Refining a minibinder against bacterial cytidine deaminase

The starting design is a helical minibinder of 89 residues that rests its second and third helices against a bacterial cytidine deaminase. Every structure and every change in binding described here comes from computation, not from measurement.

Target sequence: MSDDTARHAIEPGTGPGATTPWPDGAQVQVLLQAAAAARLRAHAPYSRFRVGAALLDEQGRVHAGCNVENAAYPQGVCAEAGAISAMVLAGGSQIRAVLVLGAGTHLPTPCGGCRQKIREFAAPATPILLADAQQGLRARFTLEQLLPHSFGPDHLVAP

Starting binder: GGMSLKEIKEKLNEISEDYFEKGENFEMNTYKFIKENVFKDEKLRKKFDDKLDEKMDYVDYNKSEKEVRKMLEELIDETIEMLKEFLGL

The two are predicted to dock like this:
């Protein structure tokens, strides 16, 4: 059974009656290009799985990151974490969408840790887009679909 | 009419130069070109692209321009040899 527990396609910008702010086609293209450029810069000599990520912040800015592996494997940094770091450094504080771009043979689904890192800055309805250099956009999820019932900053506020 | 291997190689060299001159993405443009201009059989194209993907991951774009140019030149030569096999040329 694959690691993807839910897979479905949702049309960009076409959620009538939905409150989720899905990126439109132009925004998806910008995210694709930024993630693809970041992927070229990845340091992945051990796995050869180069991953790029791009995110859209609350101000409409795009930030990118790439995976940086480490000889001590647990010390690697995922592409999504790099993009978040870039966002925070630039003054952004909320993720409106994330695109993860990887190799064409496997869907570049974020690992559990990366999903949690995204959750720190993102509402459960936040779009997570998966793409590759061969086919472009391949799948669309919400963060809730990938990390159901997640622990987030709202769980730390007093009732 | 399909494109000759010589014409395909010329286009791949153009895509490589566009990376250096214009900052365009070599990998995405190569896959797009191959999909749109080289294969008619989508299943065969997908098999080809999966094998090409392994070779794409050996290019280290963090090296000097001279080194990256050499790696892309070698990748293009390998791509043409693979196309010869896949297309029966």

The binder's second helix lays Met28 and Tyr31 across the target's Ala36, Ala133 and Gln134. Binder residues Glu27 and Asp57 each form salt bridges with the target's Arg39 and Arg50, while the binder's Tyr61 and Asn62, in a loop, meet target Leu40 and Arg41. Each trial makes substitutions in the binder and is compared with the parent, the best design up to that point.

The first trial changes aspartate 50 to glutamate and aspartate 57 to asparagine. Provided both are present, the binder's hold is predicted to tighten greatly. Glu50 leans on target Thr105 as the aspartate did. Asn57 trades its salt bridges for hydrogen bonds to target Arg50 and the backbone of target Arg48. An amide can donate hydrogen bonds as well as accept them, which may suit this spot, though the credit belongs to the pair. Both carry forward.

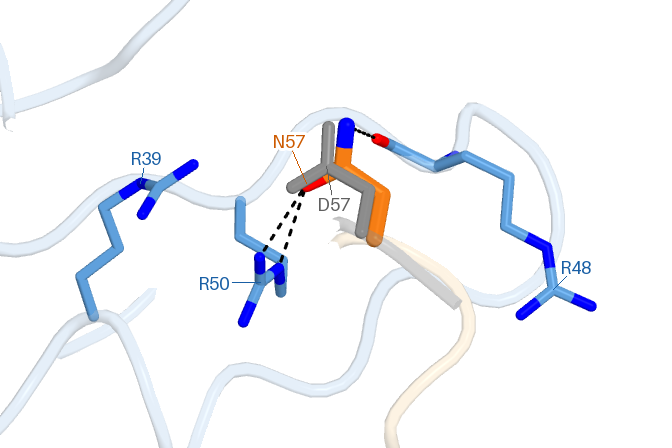
Aspartate 57 to asparagine beside target Arg39, Arg48 and Arg50, with the old side chain gray, the new one orange and the target's residues blue. In every panel, a dashed line is a polar contact in that particular model; the text counts only contacts that most of the models share.

Swapped into the new parent, glutamate 27 to aspartate and methionine 56 to leucine severely impair predicted binding. Asp27 keeps the salt bridges, and Leu56 keeps a backbone hydrogen bond to target Arg50, so the contacts don't explain the loss. The parent stays.

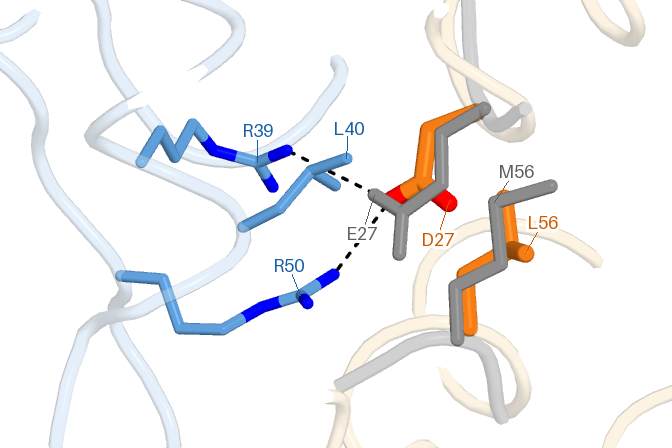
Glutamate 27 to aspartate and methionine 56 to leucine, with target Arg39, Leu40 and Arg50.

For aspartate 53 to serine with asparagine 62 to glutamine, the computed call is strongly unfavorable. In the parent, Asp53 forms a salt bridge with target Arg39. Serine, short and neutral, bonds to the backbone of target Ala103 instead. Gln62 loses the hydrogen bond to target Arg41's side chain, and binder Asn57's bonds are disturbed too. Any of these could contribute, and neither substitution is kept.

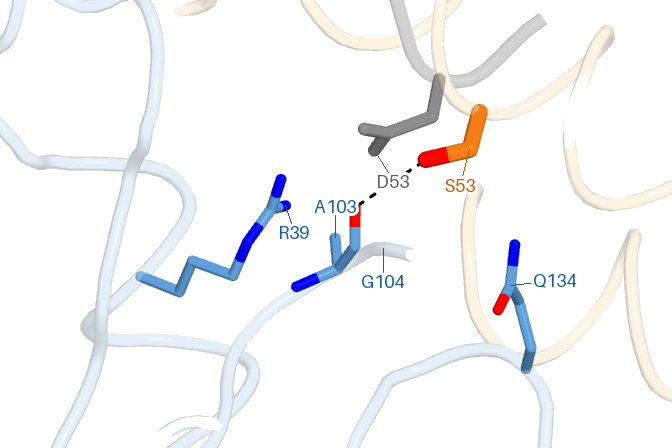
Aspartate 53 to serine near target Arg39, Ala103, Gly104 and Gln134.

For this binder, tyrosine 31 to phenylalanine with glutamate 50 back to aspartate is expected to help binding. Phe31 covers target Ala133 and Gln134 just as tyrosine did, suggesting the hydroxyl is dispensable. Asp50 adds a hydrogen bond to that same Gln134, while binder Lys46 gains bonds to it and to the backbone of target Gly104. Binder Asp53 now reaches that backbone too. This design becomes the parent.

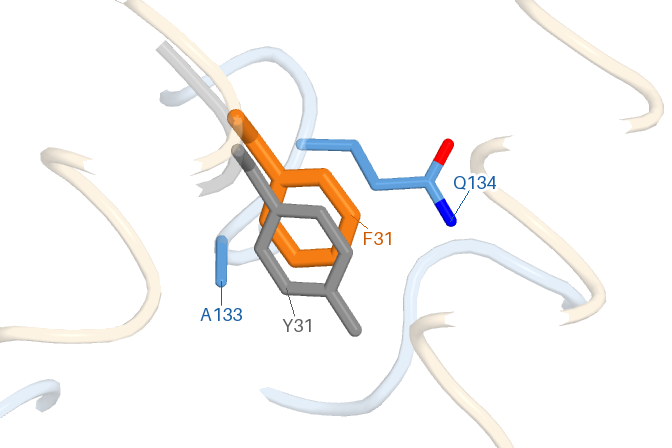
Tyrosine 31 to phenylalanine against target Ala133 and Gln134.

Here's my read on phenylalanine 31 to leucine with asparagine 57 to aspartate: probably a large loss in predicted affinity. No reliable bound structure emerges. The pair removes both the ring over target Ala133 and the amide beside target Arg48, but the starting design docks with Asp57, so that residue alone need not prevent a fit. Both are dropped.

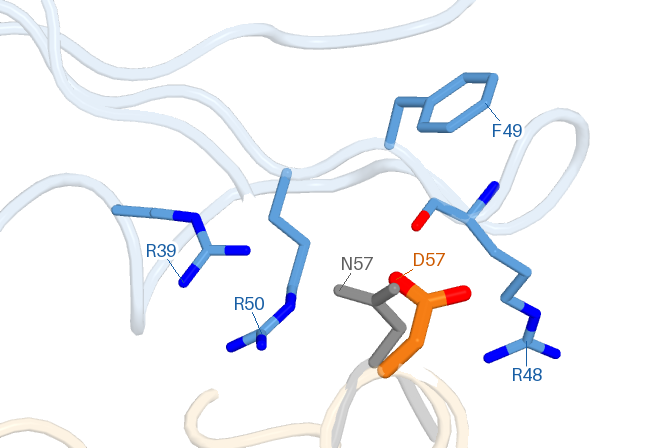
Asparagine 57 to aspartate, laid onto the parent's pose, with target Arg39, Arg48 and Arg50.

With glutamate 27 to tyrosine and phenylalanine 31 to arginine in place, the modelled hold loosens sharply. The binder's position becomes uncertain. Tyrosine cannot replace the salt bridges to target Arg39 and Arg50, and arginine brings charge to a spot that a nonpolar ring had filled. Either could be costly, and the parent stands.

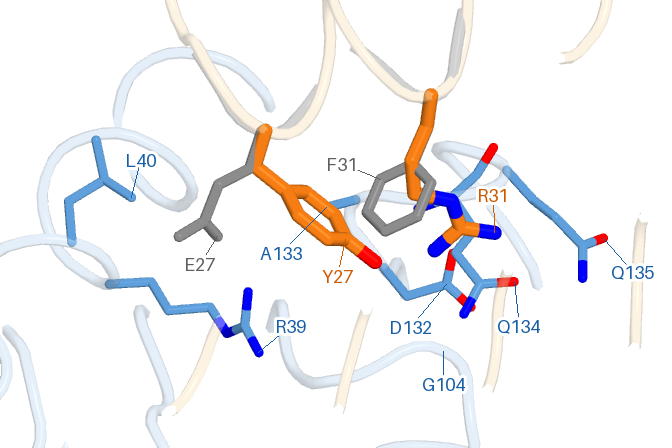
Glutamate 27 to tyrosine and phenylalanine 31 to arginine, overlaid on the parent's pose, near target Arg39, Leu40, Ala133 and Gln134.

Introduced together, methionine 28 to tryptophan and phenylalanine 31 to asparagine badly impair computed binding. Trp28 touches the same target alanines as methionine, but the small, polar Asn31 no longer reaches target Ala133. Binder Lys46 also loses its hydrogen bonds, which suggests that changes on the second helix can unsettle the third. The pair is discarded.

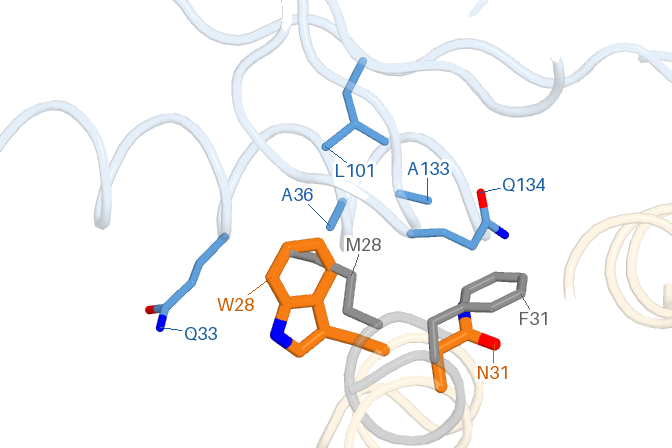
Methionine 28 to tryptophan and phenylalanine 31 to asparagine, with target Ala36, Ala133 and Gln134.

Aspartate 50 to histidine and asparagine 57 to lysine come next, and the prediction is heavily unfavorable. There is no trustworthy pose to inspect. Lysine would put a positive charge among the target's arginines, where asparagine made hydrogen bonds, so repulsion is plausible. Histidine may also disrupt the bond to target Gln134. Neither carries forward.

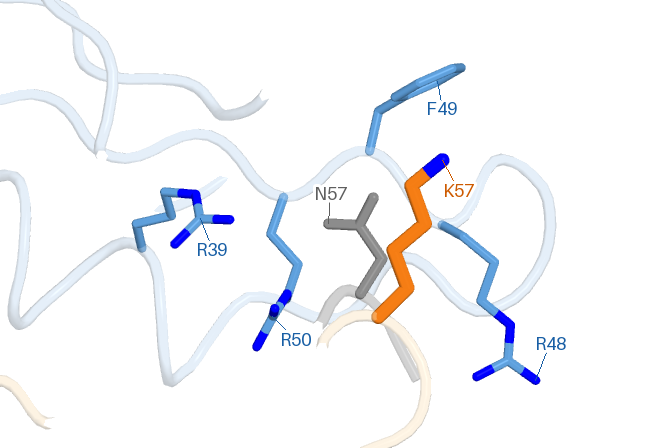
Asparagine 57 to lysine among target Arg39, Arg48 and Arg50.

Changing asparagine 25 to valine and tyrosine 61 to methionine hinders predicted binding by a wide margin. Val25 sits against target Gln33, Ala36 and Ala37, but cannot make asparagine's hydrogen bond to the Ala36 backbone. Met61 still touches target Leu40, while binder Glu27 loses its salt bridge to target Arg50. The added packing apparently fails to compensate, and the parent remains.

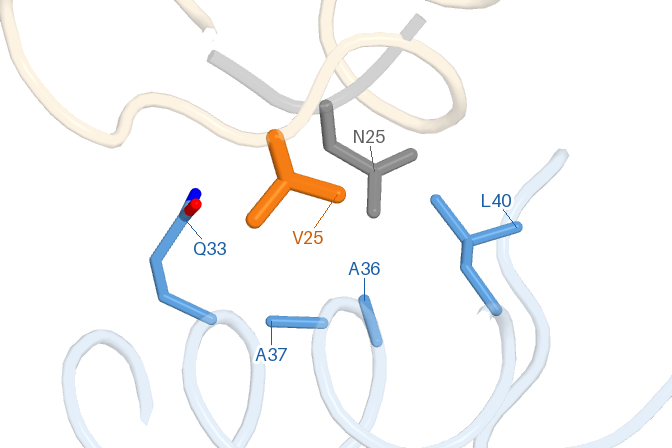
Asparagine 25 to valine beside target Gln33, Ala36, Ala37 and Leu40.

My read on phenylalanine 31 to leucine, now paired with tyrosine 61 to tryptophan, is a likely steep fall in computed affinity. The variant cannot be placed with confidence and is set aside. Tryptophan may be too bulky against target Leu40. Both trials containing Leu31 end this way, hinting that a flat ring matters there, though leucine is never tested alone.

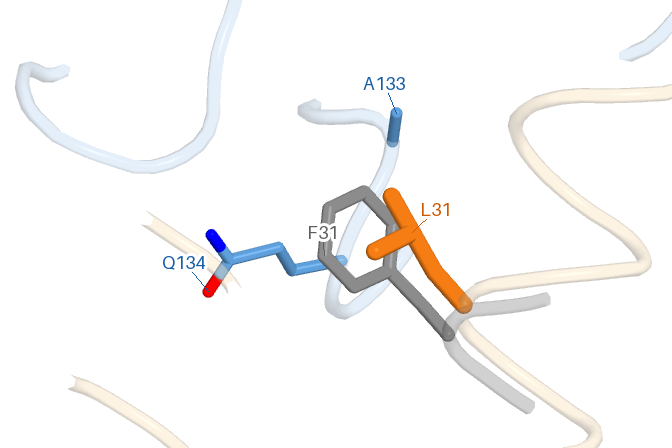
Phenylalanine 31 to leucine next to target Ala133 and Gln134.

Given lysine 46 to leucine and methionine 56 to alanine, the binder's grip is expected to weaken greatly. Leu46 brushes target Gln135 but cannot hydrogen bond to target Gly104 or Gln134, and Ala56 only grazes target Arg50. Binder Asp50 loses its contacts as well, so the third helix seems less well seated. The parent is unchanged.

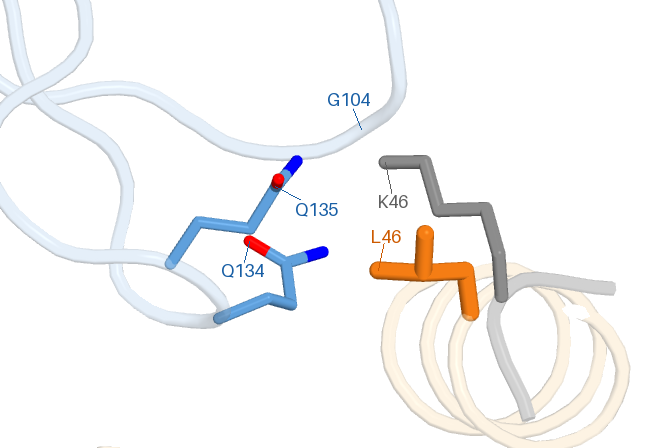
Lysine 46 to leucine near target Gly104, Gln134 and Gln135.

Placed in the parent, methionine 28 to phenylalanine and lysine 46 to asparagine impair modelled binding, though less drastically. Phe28 extends its packing to target Leu32 and Leu101. The shorter Asn46 makes no lasting contact, however, and binder Asp53 loses a hydrogen bond to target Gln134. Those polar losses may outweigh the packing. Neither substitution stays.

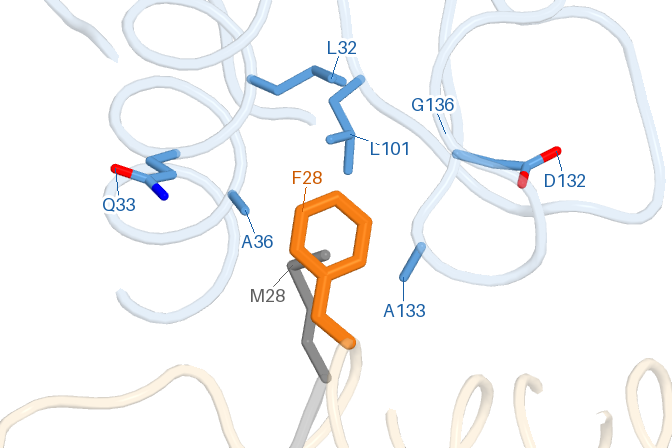
Methionine 28 to phenylalanine among target Leu32, Ala36, Leu101 and Ala133.

On aspartate 53 to tyrosine with methionine 56 to glycine, the computed verdict is very unfavorable. No dependable complex results. Tyrosine removes the charge that pairs with target Arg39 and puts a large ring into a polar network, while glycine tends to destabilize helices. Both are plausible causes, and both are left behind.

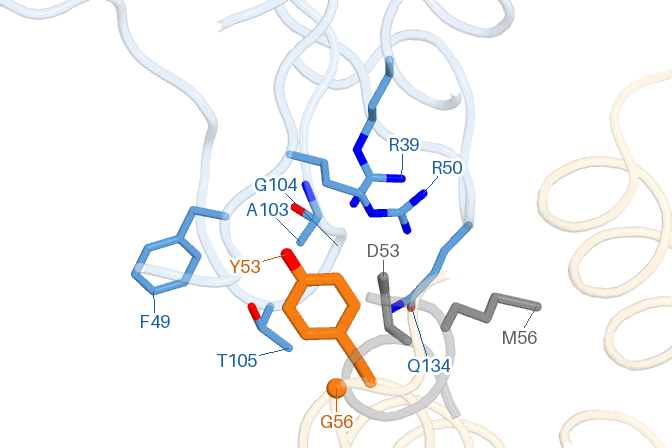
Aspartate 53 to tyrosine and methionine 56 to glycine, laid onto the parent's pose, with target Arg39, Arg50, Gly104 and Gln134.

Glutamate 27 to alanine with methionine 56 to glutamine is predicted to hinder binding severely. The pose is again unresolved. Alanine cannot form salt bridges to target Arg39 and Arg50, an appealing explanation, but every trial that alters Met56 has also fared poorly. The parent holds.

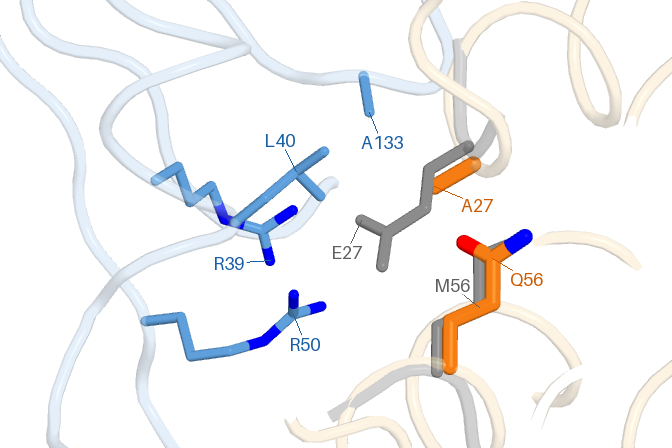
Glutamate 27 to alanine and methionine 56 to glutamine, overlaid on the parent's pose, near target Arg39, Leu40 and Arg50.

As for tyrosine 19 to isoleucine with tyrosine 58 to histidine, I read the prediction as a probable major drop in affinity. Tyr19, on the binder's first helix, reaches target Leu40, whereas isoleucine falls out of steady contact. His58 still lies against target Arg48, with a smaller ring. Reduced aromatic coverage may be the cost, and the pair is not kept.

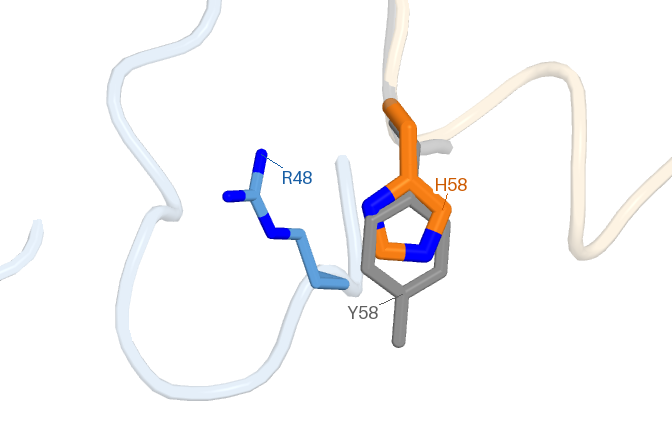
Tyrosine 58 to histidine against target Arg48.

Provided methionine 28 to leucine and aspartate 53 to glutamate are both present, the predicted hold tightens. Leu28 keeps contact with target Ala36 and Ala133 and adds Leu32. Glu53 preserves the salt bridge to target Arg39 and the hydrogen bonds to Gly104 and Gln134, although binder Met56 loses its backbone bond. Wider nonpolar packing alongside a largely intact polar network may explain the gain. Both carry forward.

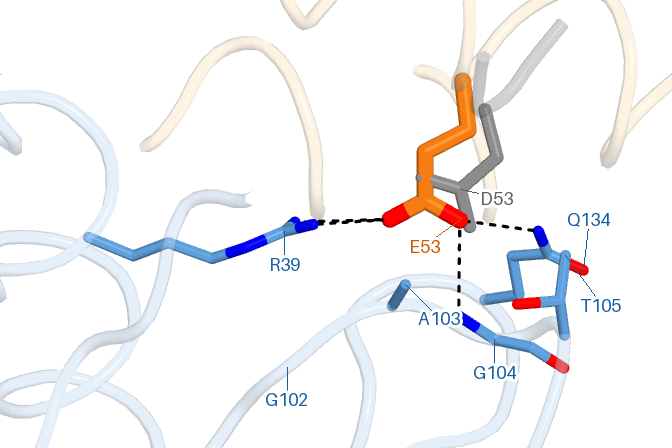
Aspartate 53 to glutamate with target Arg39, Ala103, Gly104 and Gln134.

That design is the best overall, with a confidently modelled interface and far better predicted binding than the start. It differs by Leu28, Phe31, Glu53 and Asn57, with position 50 back at aspartate.

Final binder: GGMSLKEIKEKLNEISEDYFEKGENFELNTFKFIKENVFKDEKLRKKFDDKLEEKMNYVDYNKSEKEVRKMLEELIDETIEMLKEFLGL

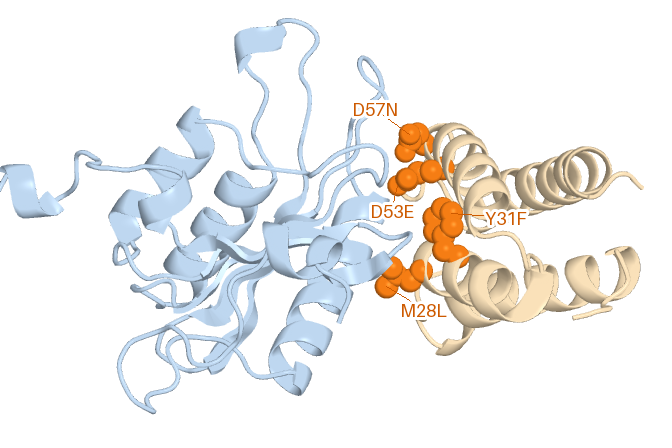
The final complex, with the target pale blue, the binder pale orange and the side chains that differ from the start as orange spheres.

So what does this target want? Substitutions came in pairs, so single positions remain inferences. Facing the target's arginines, the predictions favor glutamate at binder positions 27 and 53 and a neutral amide at 57. Over the target's Leu32, Ala36 and Ala133, they favor nonpolar side chains: leucine at 28 and an aromatic ring at 31. Around target Gln134, they favor hydrogen bonds from binder Lys46, Asp50 and Glu53.

At the edges, the predictions favor keeping the binder's tyrosines at 19, 58 and 61 against target Leu40 and Arg48, its asparagines at 25 and 62 for bonding to the target backbone, and Met56. They argue against removing the acids at 27 or 53, adding positive charge at 57, giving up the ring at 31, or trading hydrogen bonds at 25 and 46 for nonpolar contact.